Researcher: The nanobody covers a patch of strands and neighbouring loops on a DUF2996 domain-containing protein from Cyanobacteriota.

The target sequence is MSETPETAAKRPVKEKAPALEDLPFAEFVGQHFVPKLGTALQEAGATDAVVELQDLAVQGRWGSYRFAVYFAKPELNAQKAFACGPRDRTLGTLEPFLIDERKITLDLLVFGVVQRLNAQKWLTIN

The starting nanobody is QVQLQESGGGLVQPGGSLRLSCAASGRTSSNHVDSWFRQAPGKEREFVAVANLNVGSVFYADSVQGRFTVSRDDAKNTVYLQMNSLKPEDTAVYYCAIRDFPLDRLPYLYWGQGTQVTVSS

The predicted pose of the binder on its target:
Amino acid sequence: MSETPETAAKRPVKEKAPALEDLPFAEFVGQHFVPKLGTALQEAGATDAVVELQDLAVQGRWGSYRFAVYFAKPELNAQKAFACGPRDRTLGTLEPFLIDERKITLDLLVFGVVQRLNAQKWLTIN
Amino acid sequence: QVQLQESGGGLVQPGGSLRLSCAASGRTSSNHVDSWFRQAPGKEREFVAVANLNVGSVFYADSVQGRFTVSRDDAKNTVYLQMNSLKPEDTAVYYCAIRDFPLDRLPYLYWGQGTQVTVSS
């Protein structure tokens, strides 16, 4: 007669769920930034907005307009550039985006894009 | 369909210079952005420069700002990356890319084949 050897259970190692901003870049941007930005644009009057990630660029279009956010690396804190313009023409000047920000969060990214587009008066937000 | 061919890579000493070329064949829309990317061994791909040369605007990665310059020869349909003051950390495979923004469909990204740049004593 022999008993099955008991595999000693070690105390569970606590695993913290990563903060959204700690996710891998493609996962954070694709699952959180893109959808939240799309929703924010739609609430701002761009009801047909389409937003996508393609490589290191988050690109969007709606109505007669479009924009792009370029990340230098697949990291939220990487250098970023912003460009926007009418959809029927070339994009405008590439401008630094979120420069001097110490912590990049989902809300800051979304707000930053919406604020840049609102400054162009292409959104209906007051 | 656009096809891209890089050239001009090679071995160079630290402090040296190299000019990469990206010849494009085929037609893009009039609305595109030219880019250079690089990938070092064991690292993820990163952009080096994003250029909207139709309006004279180029955004460089901080690591190359002031050392690298993007330009274009429209007659040859060729984009250049002039690399000066090269450092060992610039060692990578360099890719050119065109992000095309056609009016009737989503943007599309075309890639070159890559050219090796090695900066070593």

Numbering is sequential along each chain, not by an antibody scheme. What sits where?

Modeller: The binder's CDR1 and CDR2 meet the target loop from R89 to L94, its framework lies by target Y70 to P74 and Q79, and CDR3 reaches target Q54, D55, R66 and D88. Every structure and binding outcome here is computed, and none is measured.

Researcher: The first step combines the binder substitutions N31T, V50R and Y108G. What happens?

Modeller: N31 in CDR1 hydrogen-bonds to target R66 and R89, V50 in CDR2 rests against target Y70 and L94, and Y108 in CDR3 grazes target Q54. The variant is a far poorer predicted binder, with no reliable pose. Arginine may suit that hydrophobic patch badly, but its effect is not isolated.

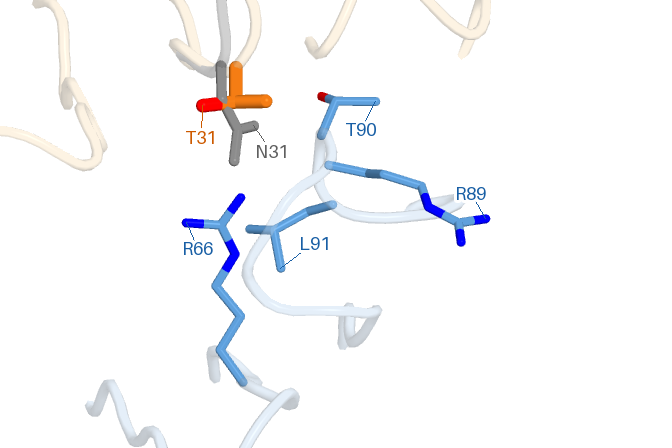
N31T is overlaid on the earlier pose near target R66, R89 and T90, with the old side chain gray, the new orange and target residues blue. Here and below, any dashes link polar atoms that lie close in one sampled model; a bond that most other predictions lack is treated as absent in the text.

Researcher: What about L109R alone?

Modeller: L109 in CDR3 lies against target D55. The change gives a far poorer predicted binder. No dependable pose emerges, so contacts cannot explain why a seemingly complementary charge fares badly.

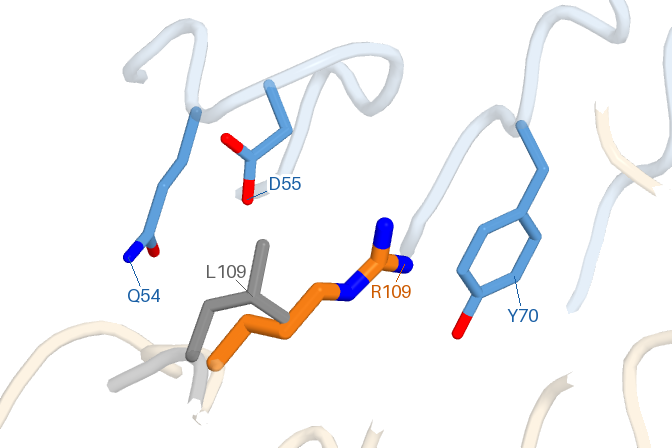
L109R is shown with target Q54, D55 and Y70.

Researcher: And S57I with V58M, in CDR2?

Modeller: S57 touches target T93 and hydrogen-bonds to the backbone of target L94, which V58 only brushes. This is a far poorer predicted binder, and its placement is uncertain. Losing the serine hydroxyl may matter, though either substitution could be responsible.

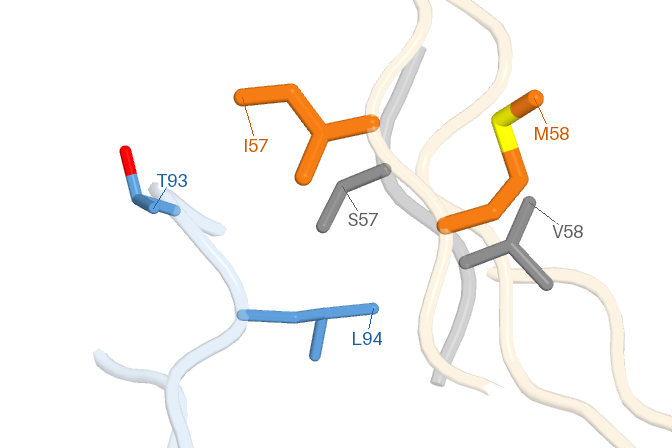
S57I and V58M are shown with target T93 and L94.

Researcher: How does L103Y fare?

Modeller: L103 in CDR3 rests on target D88. Tyrosine makes a better predicted binder, which becomes the current lead. Y103 lies against both target R87 and D88, and its backbone hydrogen-bonds to R87, although binder N31 loses its bond to the target R89 backbone. The broad, partly polar ring probably suits this charged loop.

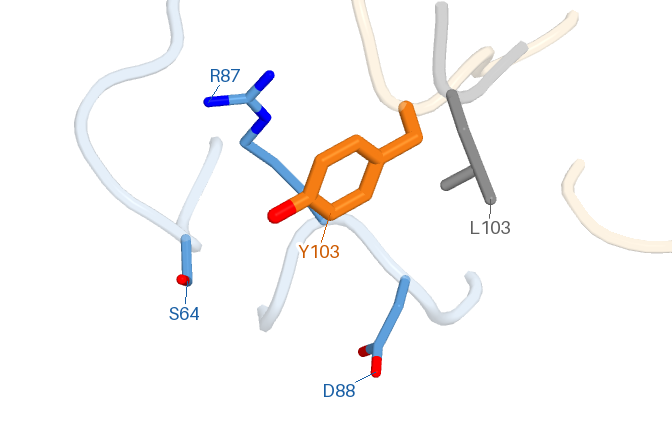
L103Y is shown with target S64, R87 and D88.

Researcher: Suppose N31S and V58T come with the reversal Y103L?

Modeller: In the current lead, N31 touches target R89 and T90, V58 skims target L94, and Y103 covers target R87 and D88. The result is a far poorer predicted binder. S31 adds hydrogen bonds to target R66 and R89, T58 stays peripheral, and L103 keeps the backbone bond to R87 but no longer packs against it. Removing the tyrosine plausibly contributes, though the contacts do not explain so large a drop.

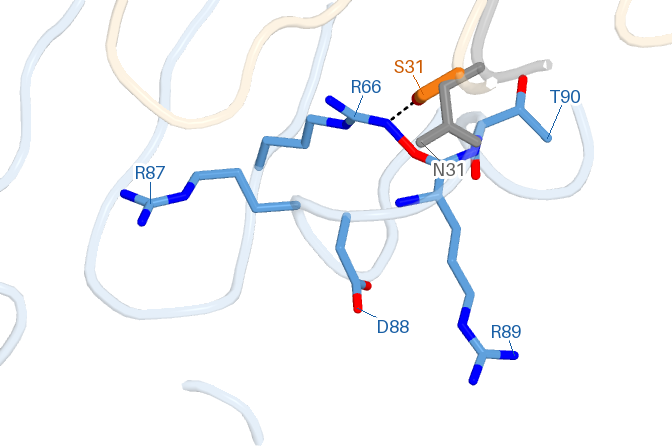
N31S is shown with target R66 and R87 to T90.

Researcher: What do S57F and D104Y do?

Modeller: S57 bonds to the target L94 backbone, while D104 in CDR3 hardly reaches target R61 and R87. Together they yield a far poorer predicted binder without a trustworthy pose. Both bulky replacements of S57 accompany large losses, suggesting a need for something small and polar, but neither comes alone.

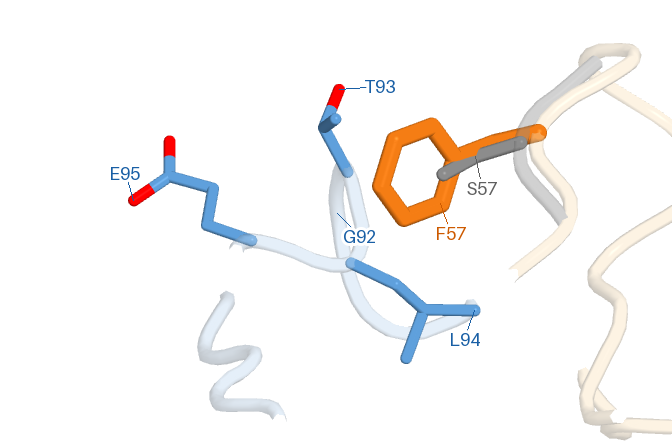
S57F is overlaid on the earlier pose beside target G92 to E95.

Researcher: And L106F, Y108R and L109W, all in CDR3?

Modeller: L106 sits against the target's V50, E52, G60 and R61, Y108 grazes target Q54, and L109 touches target D55. This too is a far poorer predicted binder. F106 loses target G60, R108 remains marginal, and W109 spreads over target Q54, D55 and Y70. Binder W111 gains a hydrogen bond to D55, but binder R99 loses one to Q54. The extra bulk may shift the loop unfavorably.

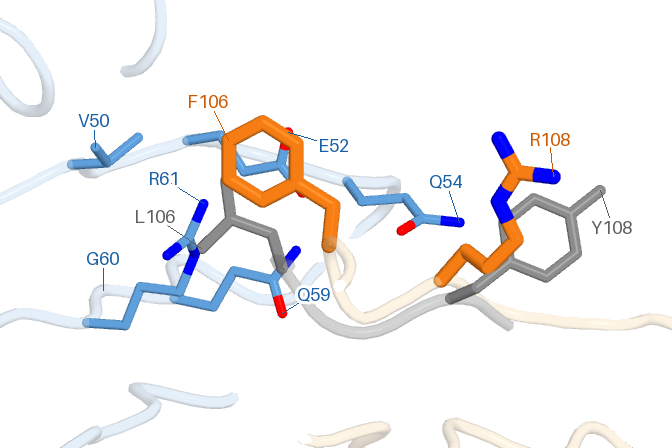
L106F and Y108R are shown with target V50, E52, Q54 and R61.

Researcher: What does L109Q do by itself?

Modeller: It replaces the leucine resting on target D55, and the design is a poorer predicted binder. Q109 only skims target Q54 and D55. The lost packing probably outweighs binder N31 regaining its bond to the target R89 backbone.

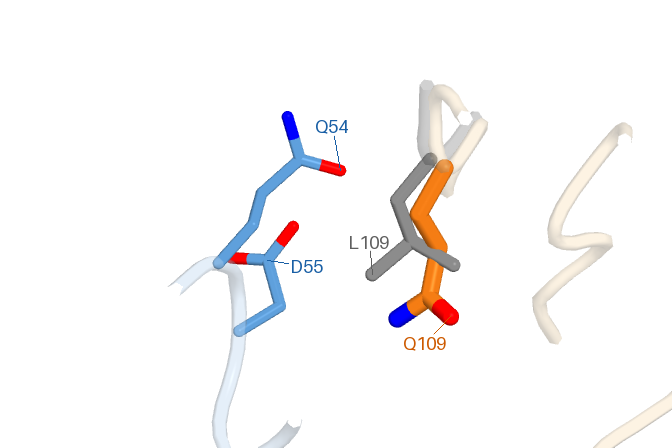
L109Q is shown with target Q54 and D55.

Researcher: And L109K?

Modeller: Starting again from leucine against target D55, lysine gives a far poorer predicted binder. K109 forms a salt bridge with D55, but binder W111 loses its contact there. An exposed charge pair may not repay the lost packing, and arginine's result also argues against positive charge here.

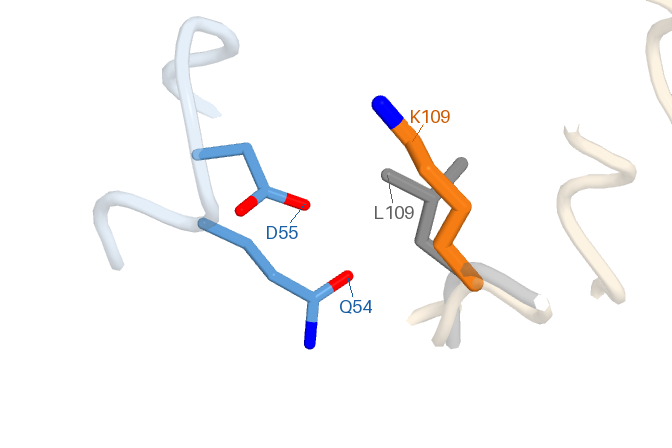
L109K is shown with target Q54 and D55.

Researcher: The next step joins L106G, P107A and L109Q. How does it compare?

Modeller: L106 contacts target V50, E52, G60 and R61, P107 lies on target Q59, and L109 on target D55. The combination is a better predicted binder and becomes the current lead. G106 makes little contact, A107 keeps a backbone bond to Q59, and Q109 now rests against D55. Elsewhere, binder F101 gains a backbone bond to target R66, binder N31 bonds to target R89, and binder N54 meets target T90, while binder F59 leaves target L94. Since L109Q alone is unfavorable, the smaller, more flexible residues probably let CDR3 settle differently.

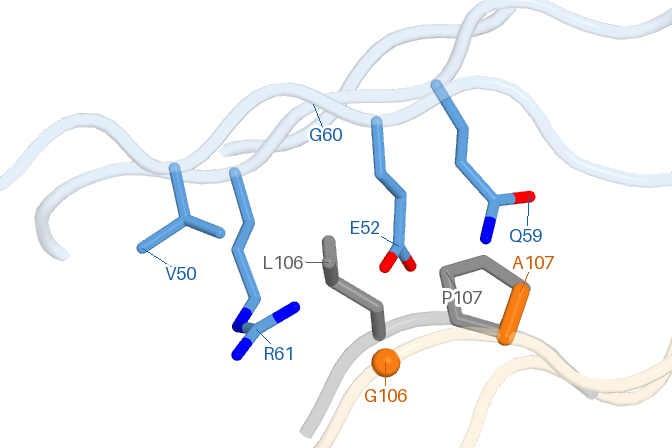
L106G and P107A are shown with target V50, E52, Q59 and R61.

Researcher: What about N31T with F59W?

Modeller: N31 bonds to the backbone of target R89 and L91, while F59 in CDR2 covers target Q79 to A81, E95 and P96. The pair makes a better predicted binder, carried forward as the current lead. T31 touches target R89 and T90 without those bonds. W59 keeps Q79 to A81 and trades E95 and P96 for target Y70, A72 and L94. Among other shifts, binder Q109 gains a hydrogen bond to target D55, and binder E46 loses its salt bridge with target K73. The larger ring may fill the hydrophobic patch better, though neither substitution is isolated.

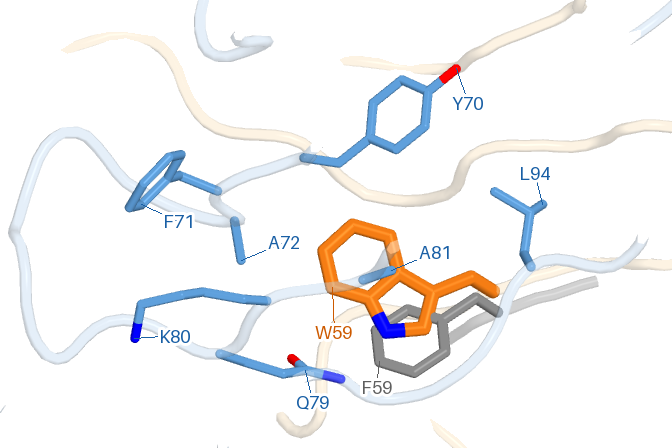
F59W is shown with target Y70, A72, Q79 to A81 and L94.

Researcher: How do V50I and Y108M fare?

Modeller: Binder V50 sits against target Y70 and L94, and Y108 brushes target Q54. This variant is a poorer predicted binder. Both new residues keep those contacts, but binder Q109 loses its bond to target D55. That loss may contribute, though its cause is unclear.

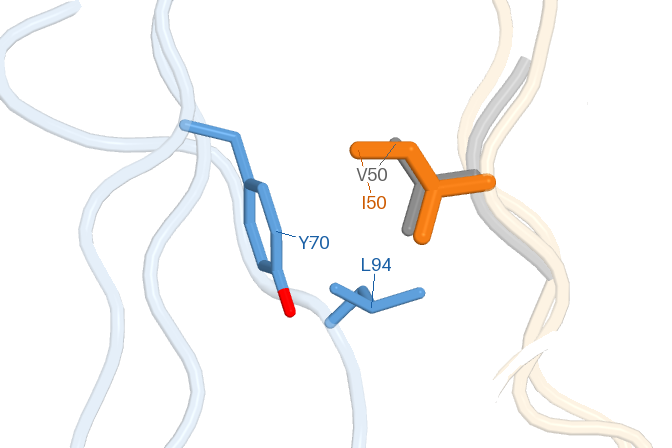
V50I is shown with target Y70 and L94.

Researcher: And H32N, N52V and Y108N?

Modeller: The backbone of H32 in CDR1 bonds to target T90, N52 in CDR2 bonds to T90 and the backbone of target L91 and G92, and Y108 grazes target Q54. The outcome is a far poorer predicted binder that cannot be placed reliably. Valine cannot make asparagine's side-chain hydrogen bonds, a plausible cause, but the other substitutions may share the blame.

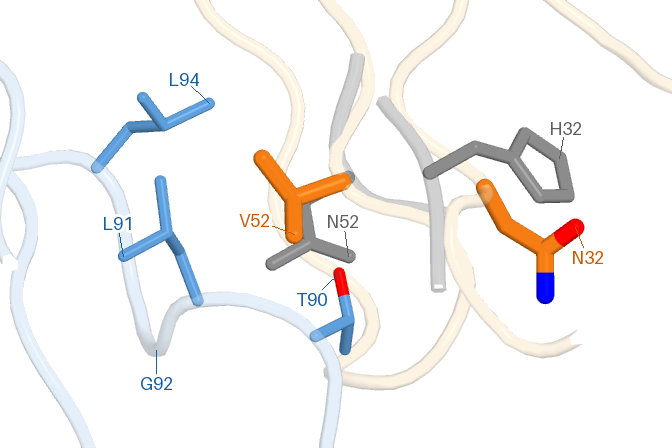
N52V and H32N are overlaid on the earlier pose near target T90, L91, G92 and L94.

Researcher: What does F101Y change?

Modeller: F101 in CDR3 lies against target R66 and L91, with a backbone bond to R66. The variant is a comparable predicted binder, so the current lead keeps phenylalanine. Y101 retains those contacts, touches target Q59 and hydrogen-bonds to target Y70. The new bond may merely offset the cost of taking the hydroxyl out of water.

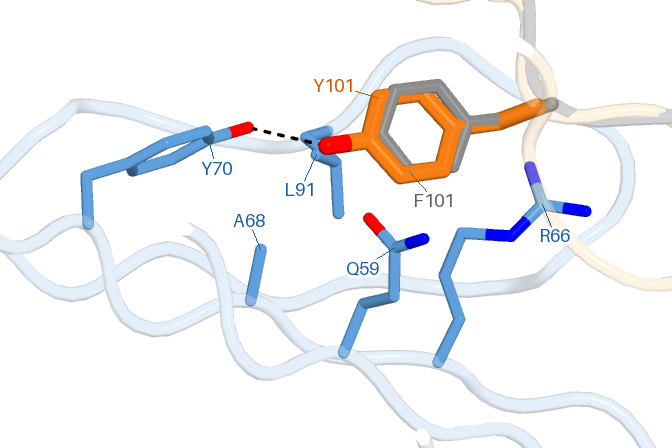
F101Y is shown with target Q59, R66, Y70 and L91.

Researcher: What about G106Y with Q109Y?

Modeller: G106 scarcely meets target E52 and R61, and Q109 bonds to target D55. The tyrosines make a far poorer predicted binder. Y106 reaches target V50 and R61, but Y109 only skims D55, and binder R99 and W111 lose their hold on that aspartate. Bulk again seems to unsettle CDR3.

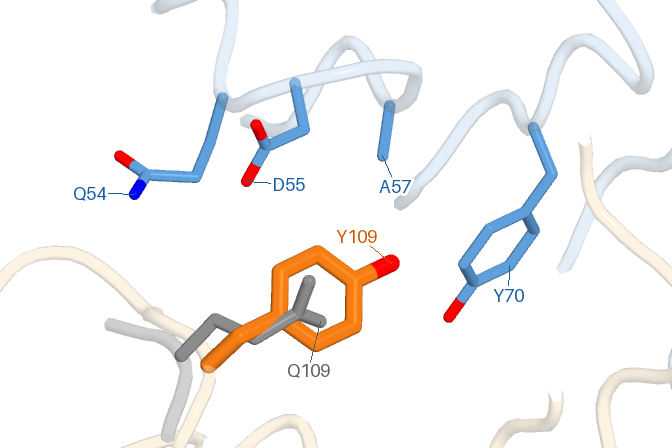
Q109Y is shown with target Q54, D55, A57 and Y70.

Researcher: And T31A, G106D and A107I?

Modeller: T31 rests on target R89 and T90, while G106 and A107 lie loosely near target E52. This is a far poorer predicted binder. A31 has no stable contact, D106 brushes target R61, I107 meets target Q59, and binder R99 loses bonds to target Q54 and D55. Lost CDR1 packing and a disturbed CDR3 could both contribute.

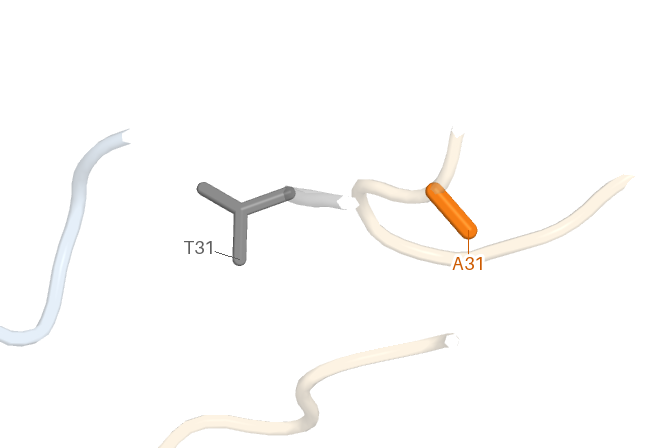
T31A is shown with the old binder overlaid on the new pose and no target residue close enough to draw.

Researcher: Which design comes out best overall?

Modeller: The one carrying N31T, F59W, L103Y, L106G, P107A and L109Q. It is a far better predicted binder than the start, with a confidently modelled interface.

Its sequence is QVQLQESGGGLVQPGGSLRLSCAASGRTSSTHVDSWFRQAPGKEREFVAVANLNVGSVWYADSVQGRFTVSRDDAKNTVYLQMNSLKPEDTAVYYCAIRDFPYDRGAYQYWGQGTQVTVSS

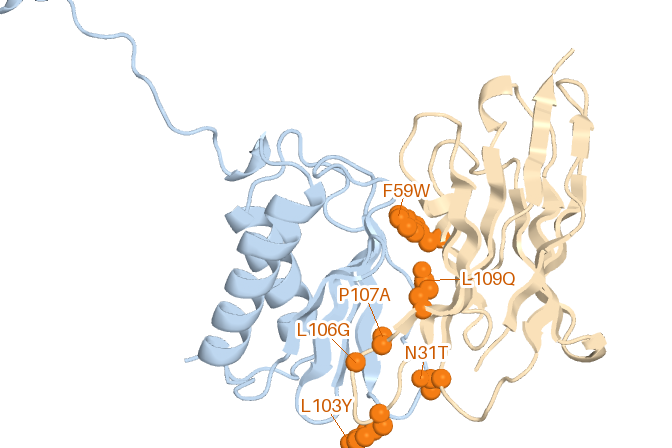
The final complex shows the target in pale blue, the binder in pale orange and the side chains that differ from the start as orange spheres.

Researcher: What does this target want from a binder?

Modeller: Along the target loop from R87 to L94, the predictions favor small polar binder residues, T31 for packing and N52 and S57 for hydrogen bonds, alongside aromatic rings at 101 and 103. Tyrosine at 103 is the only gain traced to a single substitution. Around target Y70, they favor hydrophobic cover from binder F47, V50 and W59, with binder Y60 and D62 bonding to target Q79. Target Q54 and D55 are held by binder R99, W111 and Q109, the glutamine being favored only alongside small residues at 106 and 107.

The predictions disfavor positive charge at binder position 109. Less certainly, because those substitutions come in groups, they disfavor aromatic bulk at 106 and 109, larger residues at 50 and 57, and the loss of N52. A new contact is a poor trade when it costs R99 or W111 an existing one.